# Interface edits in a nanobody designed against a HicB family protein

Target, a HicB family protein from Planctomycetota: MSTRSKESSGRKAKASKLLDRPFDPALLKRARKIACGYRLVLEVDKEAGFIGSSVELPGVFADGPTPDSCVEATQQALAFAVATMIECGQNPPAPASTDKRDVQVNVRLTAHEKSLLQEAARRLGFKGISDFVRIAALERTSAA

Starting nanobody, numbered sequentially along the chain: EVQLVESGGGLVQAGGSLRLSCVASGIISPFSMMAWYRQPPGNERDWVATINRDFIPYADSVKGRFTVSRDNAKNTLYLQMNSLEPEDTATYYCWDFNNDIWGQGTLVTVSS

Backbone model:
């Protein structure tokens, strides 16, 4: 009969409501949305069954006796890690499946440099200097 | 079922050091995410540090002064607190994310 164990666990869980939850619910919901897009890696382990991690946050781990339970635990650990990073003012990695242009970088240019880049963007058919700079820089990152 | 018991709190002068322990009564996976929180007198609970394998973030207020670690053989989570300041006065709690279990807390008082 595990009724006392469940009550004790429930009491400890209810007692924890006297302390603030570790994360604001809206923050945790946002963190889960980010983390659910991460690419998961499962490895068989003789002791734990399965060990889970992700490509985007490789330092965070969880485990579970079955693949399903391990995925669930790993997604929870990733959500908590992302929530922690956001609270610390750090930017969690973007999921590989998300390619929105929602990050901004500011670059200071001389007036001459700006004129050259604007003219090049116009001549090459880009909508503006930002699009041209983004594409040109990305092409450079694929050069080995 | 897992229970957590913190110890090592006490009265210490500013600039001093303390090492807190959080002993689990059952087996805790080395992959379990655990954390230290603290509640200053009359204030809300604040996050201090988290540990999950290689993910070990700290609150800005304790970076460089506090170190979290764990000893899996002893089933124990540690918080080493150095260069203590009166603002560190609080009841310190450990928390197991996976089971949503808190310890009872250990009081740290830092006198000027």
């Amino acid at each position: 009969m595990s009724t006392r164990s469940k009550e004790s666990s429930g009491r400890k869980a209810k007692a924890s409501k006297l302390l603030d939850r570790p994360f604001d619910p809206a923050l945790l919901k946002r963190a889960r949305k980010i983390a659910c897009g991460y690419r998961l890696v499962l490895e068989v382990d003789k002791e734990a069954g399965f060990i889970g991690s992700s490509v985007e946050l490789p330092g965070v781990f969880a485990d579970g006796p079955t693949p399903d339970s391990c995925v669930e635990a790993t997604q929870q650990a990733l959500a908590f890690a992302v929530a922690t990073m956001i609270e610390c003012g750090q930017n969690p990695p973007a999921p590989a499946s998300t390619d929105k242009r929602d990050v901004q970088v500011n670059v200071r240019l001389t007036a001459h440099e700006k004129s050259l880049l604007q003219e090049a963007a116009r001549r090459l058919g880009f909508k503006g200097i930002s699009d041209f700079v983004r594409i040109a820089a990305l092409e450079r990152t694929s050069a080995a | 079922e897992v229970q957590l018991v913190e110890s090592g709190g006490g009265l210490v002068q500013a600039g001093g050091s303390l090492r807190l322990s959080c002993v689990a009564s059952g087996i805790i996976s080395p992959f379990s995410m655990m954390a230290w929180y603290r509640q200053p007198p009359g204030n809300e609970r604040d996050w201090v540090a988290t540990i999950n394998r290689d993910f070990i973030p700290y609150a800005d207020s304790v970076k460089g002064r506090f170190t979290v670690s764990r000893d899996n053989a002893k089933n124990t989570l540690y918080l080493q607190m150095n260069s203590l300041e009166p603002e560190d006065t609080a009841t310190y709690y450990c928390w197991d994310f996976n089971n949503d279990i808190w310890g009872q807390g250990t009081l740290v008082t830092v006198s000027s």

Every structure and every effect on binding described here was predicted by computation rather than measured.

## Round 1: M33L+N52Q+F55L

In the starting nanobody, M33 in CDR1 lay against target A77 and F80. In CDR2, N52 touched target V60 and hydrogen-bonded to the F61 backbone, while F55 sat among target V60, A81, T84 and M85.

Predicted binding was greatly reduced, and the starting design remained the baseline. The variant could not be placed reliably. A smaller hydrophobic group at 55 or a longer amide at 52 may have spoiled the fit, but no edit was isolated.

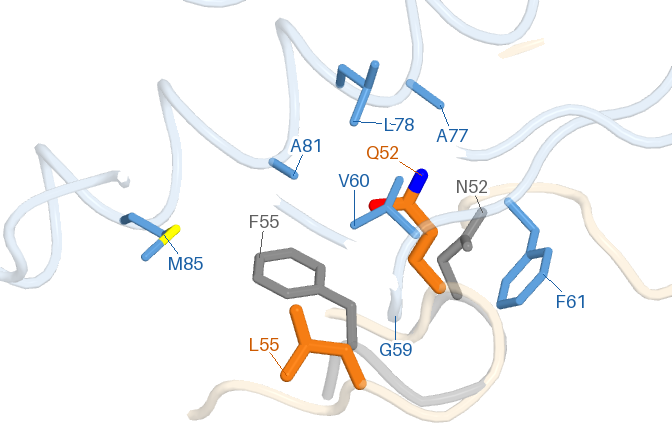
F55L and N52Q overlaid on the earlier pose near target V60, F61, A81 and M85, with old side chains gray, new ones orange and target residues blue. The close-ups each come from a single predicted structure, whose polar contacts are dashed; the text counts only contacts that most of the models share.

## Round 2: M33Y+W95Q+F97Y

All three binder residues touched F80 on a target helix. M33 also reached target A77 and, of the CDR3 pair, W95 also reached target P22.

The variant scored above the baseline and replaced it. In a shifted pose, Y33 contacted target A77, F80 and A81 and hydrogen-bonded to T84 and the F80 backbone. Y97 spanned target P22, F23 and F80, Q95 only grazed P22, and binder D54 settled against target G59. The tyrosines plausibly supplied the gain by adding packing and hydrogen bonds, although the individual contributions were unresolved.

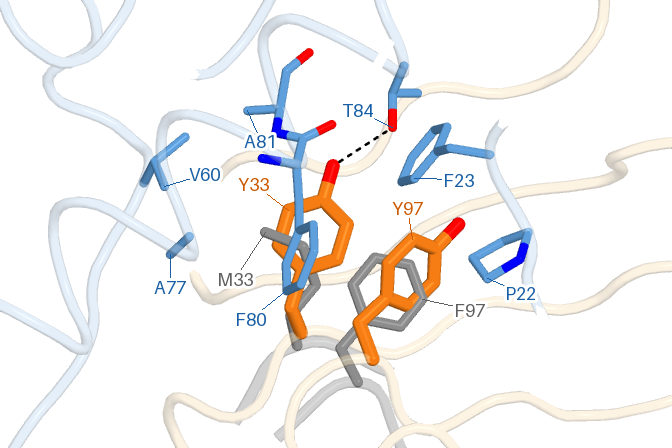
M33Y and F97Y with target P22, F23, A77, F80, A81 and T84.

## Round 3: Y33V

Valine replaced the newly installed Y33, which rested on the target helix and hydrogen-bonded to T84 and the F80 backbone.

This edit was expected to hurt severely. No dependable binding pose emerged. Valine is short and has no hydroxyl, so the result suggested that this position needed tyrosine's reach, its hydrogen bonding or both.

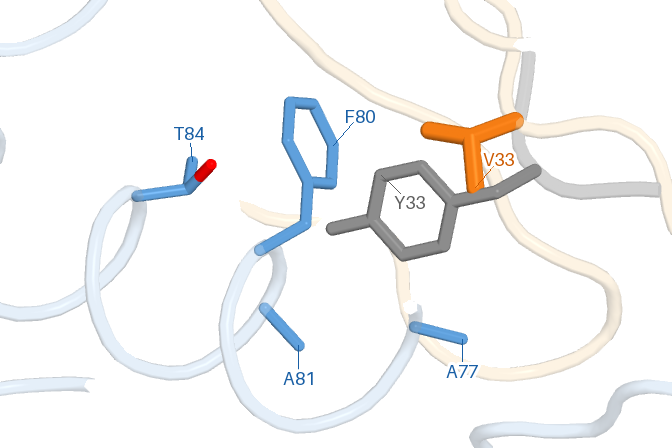
Y33V beside target A77, F80, A81 and T84.

## Round 4: R53L

R53 in CDR2 lay against F61 in a target loop.

With leucine there, the design scored far below the baseline, and its position on the target was uncertain. The contacts did not explain this, since leucine can also pack against an aromatic ring. Its branched shape may have fitted poorly in this part of CDR2.

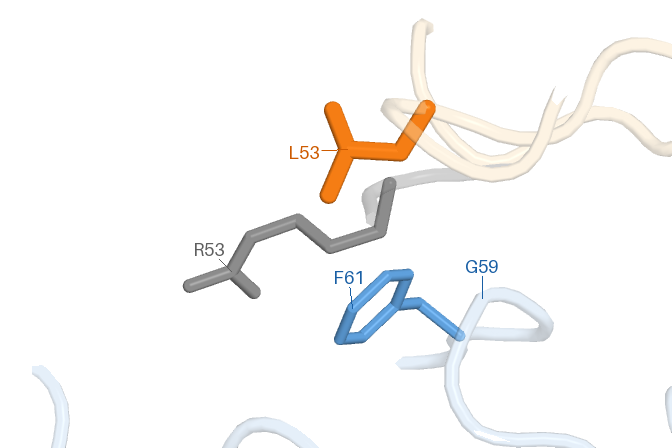
R53L beside target G59 and F61.

## Round 5: P30R

P30 in CDR1 had no consistent contact with the target.

Predicted binding was improved, and P30R joined the baseline. R30 formed a salt bridge with D45 in a target loop. The long, positively charged side chain probably helped by reaching a carboxylate that proline had left unused.

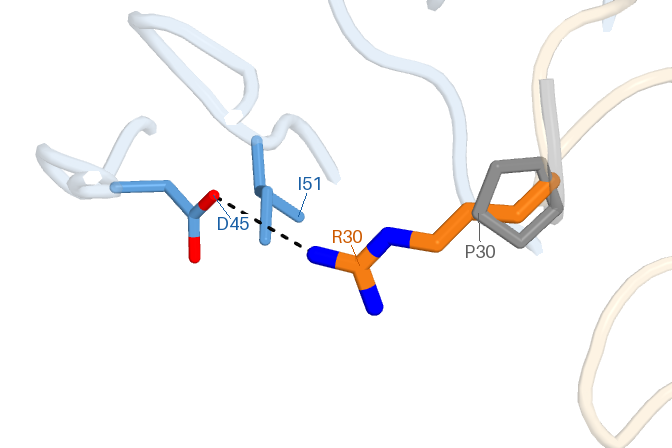
P30R with target D45 and I51.

## Round 6: F31M+F55T+Y97F

F31 in CDR1 covered target I51, F61, A62 and D63. Binder F55 occupied the patch around target V60 and M85 and shared a backbone hydrogen bond with G59, while Y97 bridged target P22, F23 and F80.

The modelled interface deteriorated sharply, leaving no trustworthy pose. Putting small, polar threonine on a largely hydrophobic patch was a plausible cause, though the other edits could have contributed.

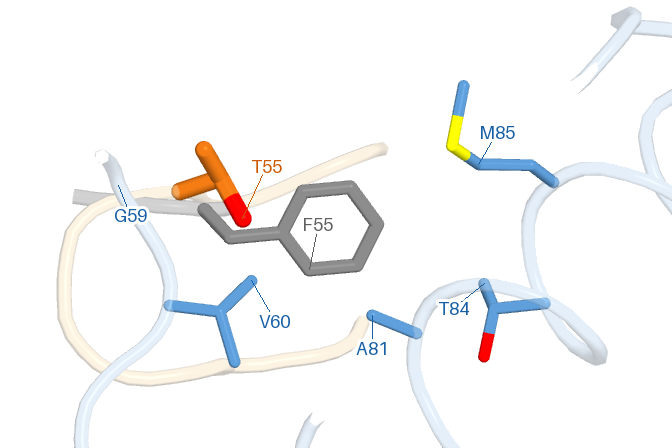
F55T overlaid on the earlier pose near target G59, V60, A81, T84 and M85.

## Round 7: R30D+Y33T+Y97V

Binder R30 paired with target D45, Y33 hydrogen-bonded to the target helix, and Y97 lay across target P22, F23 and F80.

The combination scored far below the baseline. Its contacts could not be assigned with confidence. Aspartate would be expected to repel target D45, and the two short side chains probably could not cover the surface that the rings had occupied.

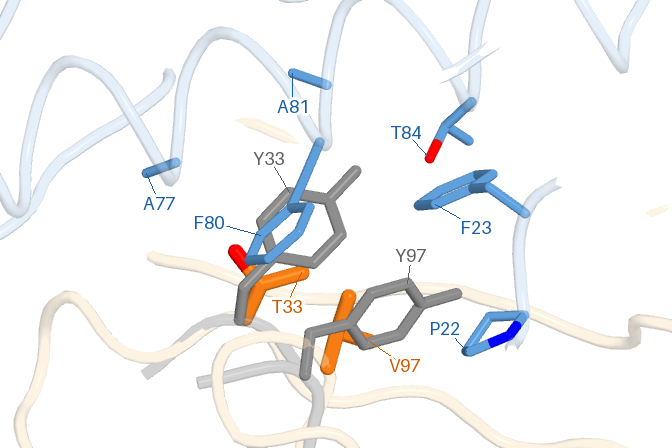
Y33T and Y97V overlaid on the earlier pose near target P22, F23, F80 and T84.

## Round 8: Q95W

This edit restored the original CDR3 tryptophan in place of Q95, which only brushed target P22.

Predicted binding was essentially unchanged, so the baseline kept Q95. Both W95 and binder framework residue Y37 now rested against target P22. The added packing apparently counted for little, perhaps because binder Y97 already engaged that proline.

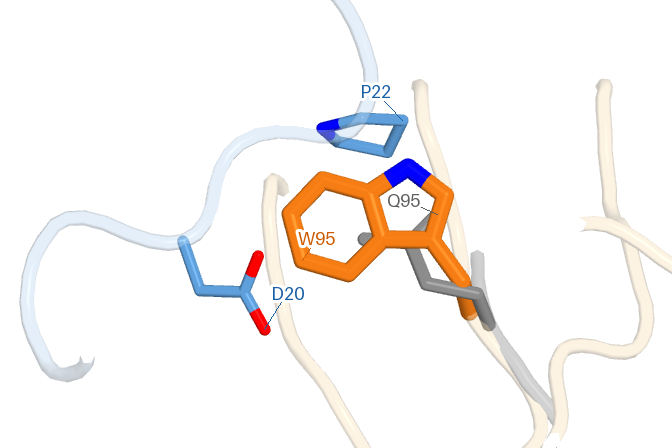
Q95W beside target D20 and P22.

## Round 9: S29D+Y33E+F55M

S29 in CDR1 hydrogen-bonded to D63 on a target strand. Binder Y33 and F55 both engaged the target helix around A81 and T84.

Together these edits were expected to hurt greatly, and the complex had no well-defined arrangement. Likely liabilities were a negative charge next to target D63 and another against the nonpolar F80 and A81. The effect of methionine could not be separated from theirs.

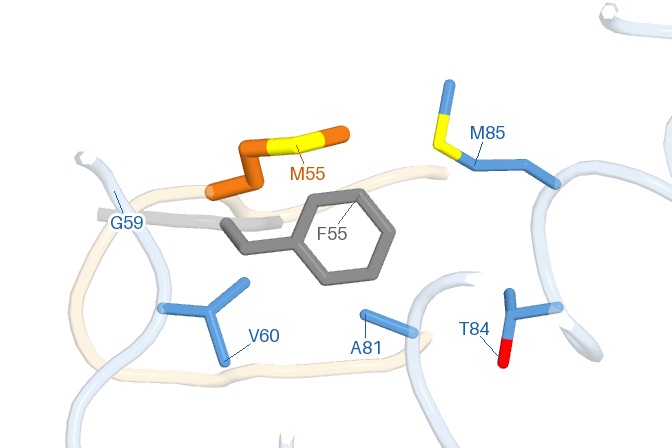
F55M overlaid on the earlier pose near target V60, A81, T84 and M85.

## Round 10: T50Y+D54N+N98L

T50 in CDR2 and N98 in CDR3 made only glancing contact with target T84 and Q76, respectively. Binder D54 lay against target G59, their backbones joined by a hydrogen bond.

Predicted binding was much reduced, with no reliable placement of the nanobody. Tyrosine may have been too bulky for the space beside the target helix, but the contacts did not identify a cause.

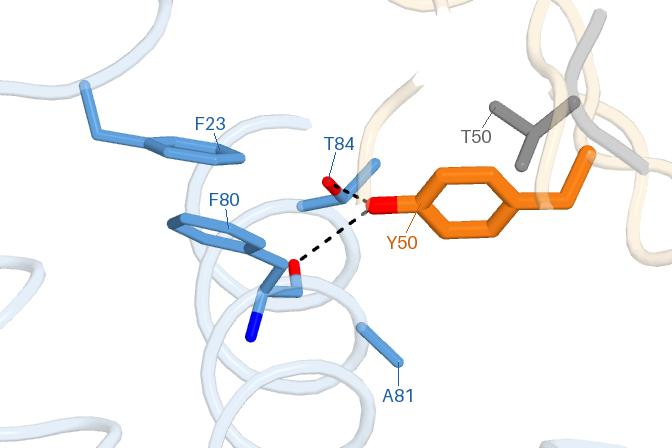
T50Y with target F23, F80, A81 and T84.

## Round 11: Y33N+D54G+Y97L

Binder Y33 engaged target F80, A81 and T84, D54 met target G59, and Y97 contacted target P22, F23 and F80.

This variant scored far below the baseline and yielded no convincing pose. Two aromatic rings were lost near target F80, which probably mattered, and glycine may also have loosened CDR2.

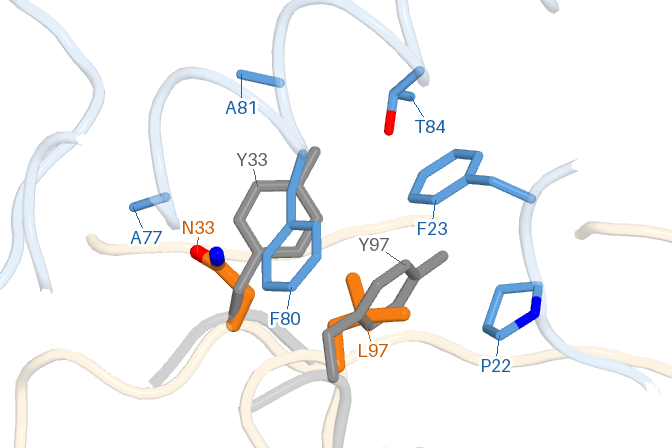
Y33N and Y97L overlaid on the earlier pose near target P22, F23, F80 and T84.

## Round 12: Y97Q

Glutamine replaced the CDR3 ring that lay on the hydrophobic cluster of target P22, F23 and F80.

Predicted binding was reduced. The nanobody adopted a different pose, in which Q97 touched target V60 and hydrogen-bonded to the F61 backbone. A polar amide presumably suited the original cluster poorly, and the new contacts did not appear to compensate.

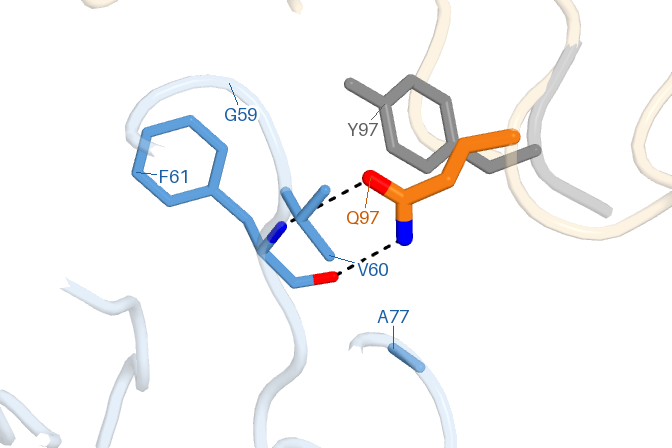
Y97Q with the old binder overlaid on the new pose, near target G59, V60, F61 and A77.

## Round 13: S29K+R53L+D100S

Binder S29 hydrogen-bonded to target D63, R53 leaned on target F61, and D100 in CDR3 scarcely reached target R21.

The modelled interface deteriorated severely, and no pose was credible. R53L had caused a similar loss alone in round 4 and may have been sufficient here. Whether lysine could pair usefully with target D63 therefore remained open.

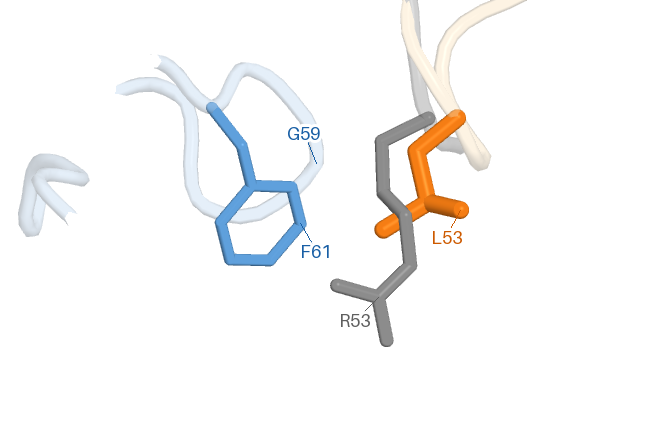
R53L near target G59 and F61.

## Round 14: S29E

The small polar side chain at binder position 29 was a hydrogen-bond partner of target D63.

Glutamate there was expected to hurt. The pose shifted, and E29 kept no stable contact with the target. Loss of the hydrogen bond, together with repulsion between the two carboxylates, was the likely reason.

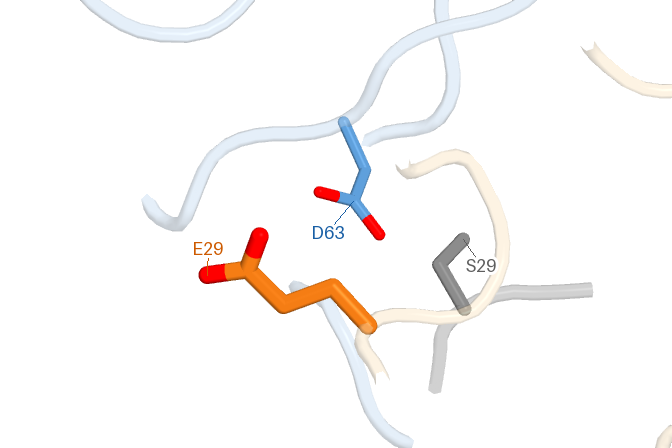
S29E beside target D63.

## Round 15: Y97L

An aliphatic side chain replaced binder Y97 where it met target P22, F23 and F80.

The variant scored below the baseline. L97 retained target F23 and F80 but lost P22, while framework W102 gained contact with target R21. Hydrophobicity alone seemed insufficient: a broad ring was probably better able to span the target loop and helix.

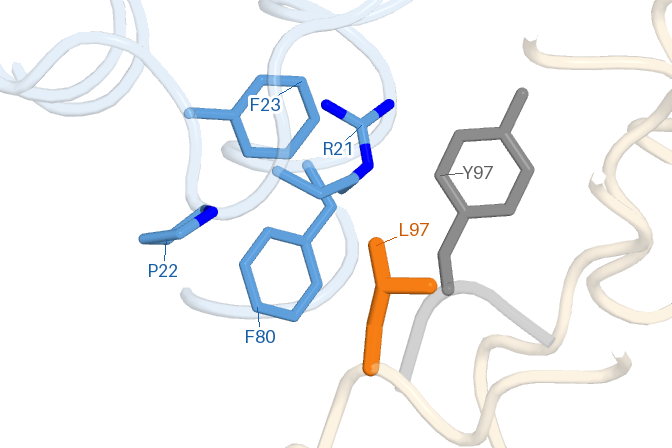
Y97L with target R21, P22, F23 and F80.

## Round 16: R53G+Q95W+D100Q

Binder R53 rested on target F61, whereas Q95 and D100 only skimmed target P22 and R21, respectively.

The modelled interface improved, and all three edits entered the baseline. W95 lay against target R21 and P22, while G53 and Q100 made only marginal contacts. In the framework, Y37 met target P22 and W102 hydrogen-bonded to the target D20 backbone. Binder N52 lost its contact with target V60, and F55 its backbone bond to target G59.

Because Q95W alone had been neutral, the gain apparently required at least one other edit. Glycine may have let CDR2 relax, allowing a closer fit at the target's D20–P22 loop.

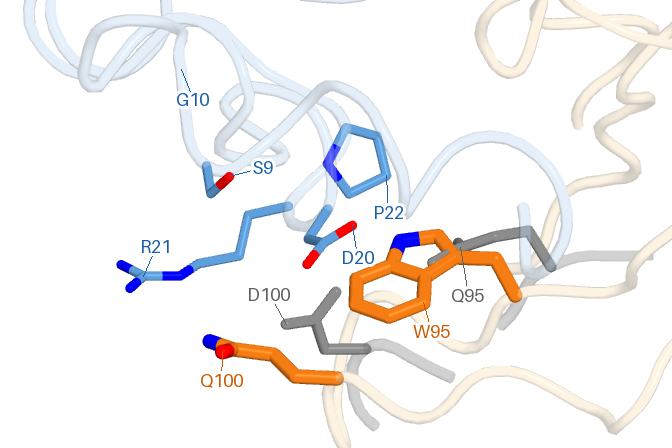
Q95W and D100Q with target D20, R21 and P22.

## Round 17: F31M+D54R+Y97L

Binder F31 covered target I51 and F61 through D63, D54 paired with the target G59 backbone, and Y97 spanned target P22, F23 and F80.

Predicted binding was sharply reduced. In a shifted pose, M31 lost target I51, L97 traded target P22 and F23 for Q76, and W102 lost its bond to target D20. R54 kept the G59 contacts and added a hydrogen bond to the target P58 backbone. The lost aromatic packing probably outweighed that addition.

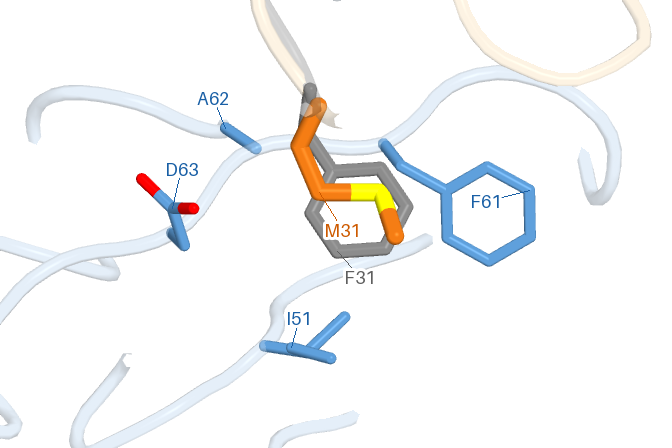
F31M with target I51, F61, A62 and D63.

## Round 18: Y33L+P57I+Y97F

Binder Y33 hydrogen-bonded to target T84 and the F80 and A81 backbones. P57 in CDR2 touched target T84, and Y97 covered target P22, F23 and F80.

The design scored far below the baseline. L33 touched only target F80, I57 instead met target M85, C88 and Q90, and binder F55 and D54 lost packing against T84 and G59, respectively. Since F97 preserved the tyrosine's contacts, the likelier cause was the loss of hydrogen bonds and packing around target T84.

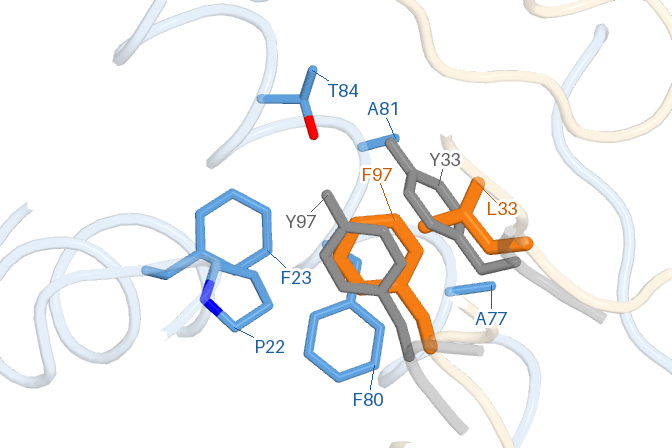
Y33L and Y97F with target P22, F23, F80, A81 and T84.

## The resulting design and what the predictions favor

The best design came from round 16. It carried P30R+M33Y+R53G+F97Y+D100Q, with W95 restored, and scored far above the start with a confidently predicted interface.

Final sequence: EVQLVESGGGLVQAGGSLRLSCVASGIISRFSYMAWYRQPPGNERDWVATINGDFIPYADSVKGRFTVSRDNAKNTLYLQMNSLEPEDTATYYCWDYNNQIWGQGTLVTVSS

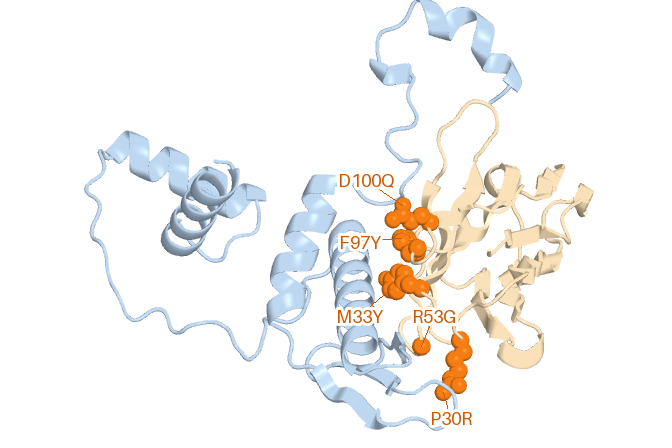
The whole final complex, with the target pale blue, the binder pale orange and side chains that differ from the start as orange spheres.

The predictions favor aromatic side chains on this target's hydrophobic surfaces. The clearest cases were binder Y33, which both packed and hydrogen-bonded along target F80, A81 and T84, and Y97, which bridged target P22, F23 and F80. Binder F31 near target I51 and F55 between target V60 and the helix also appeared worth keeping, though they were edited only in combinations. Binder Y37, W95 and W102 gathered around target P22, while W47 and P57 covered target T84.

Around this core, the predictions favor arginine at binder position 30 for target D45, serine at 29 for target D63, and hydrogen bonds from binder N52 and D54 to the target backbone at F61 and G59. Glycine was accommodated at binder position 53 alongside other edits. The predictions argue against leucine there, acidic residues at 29, and smaller, nonaromatic side chains at 33 or 97.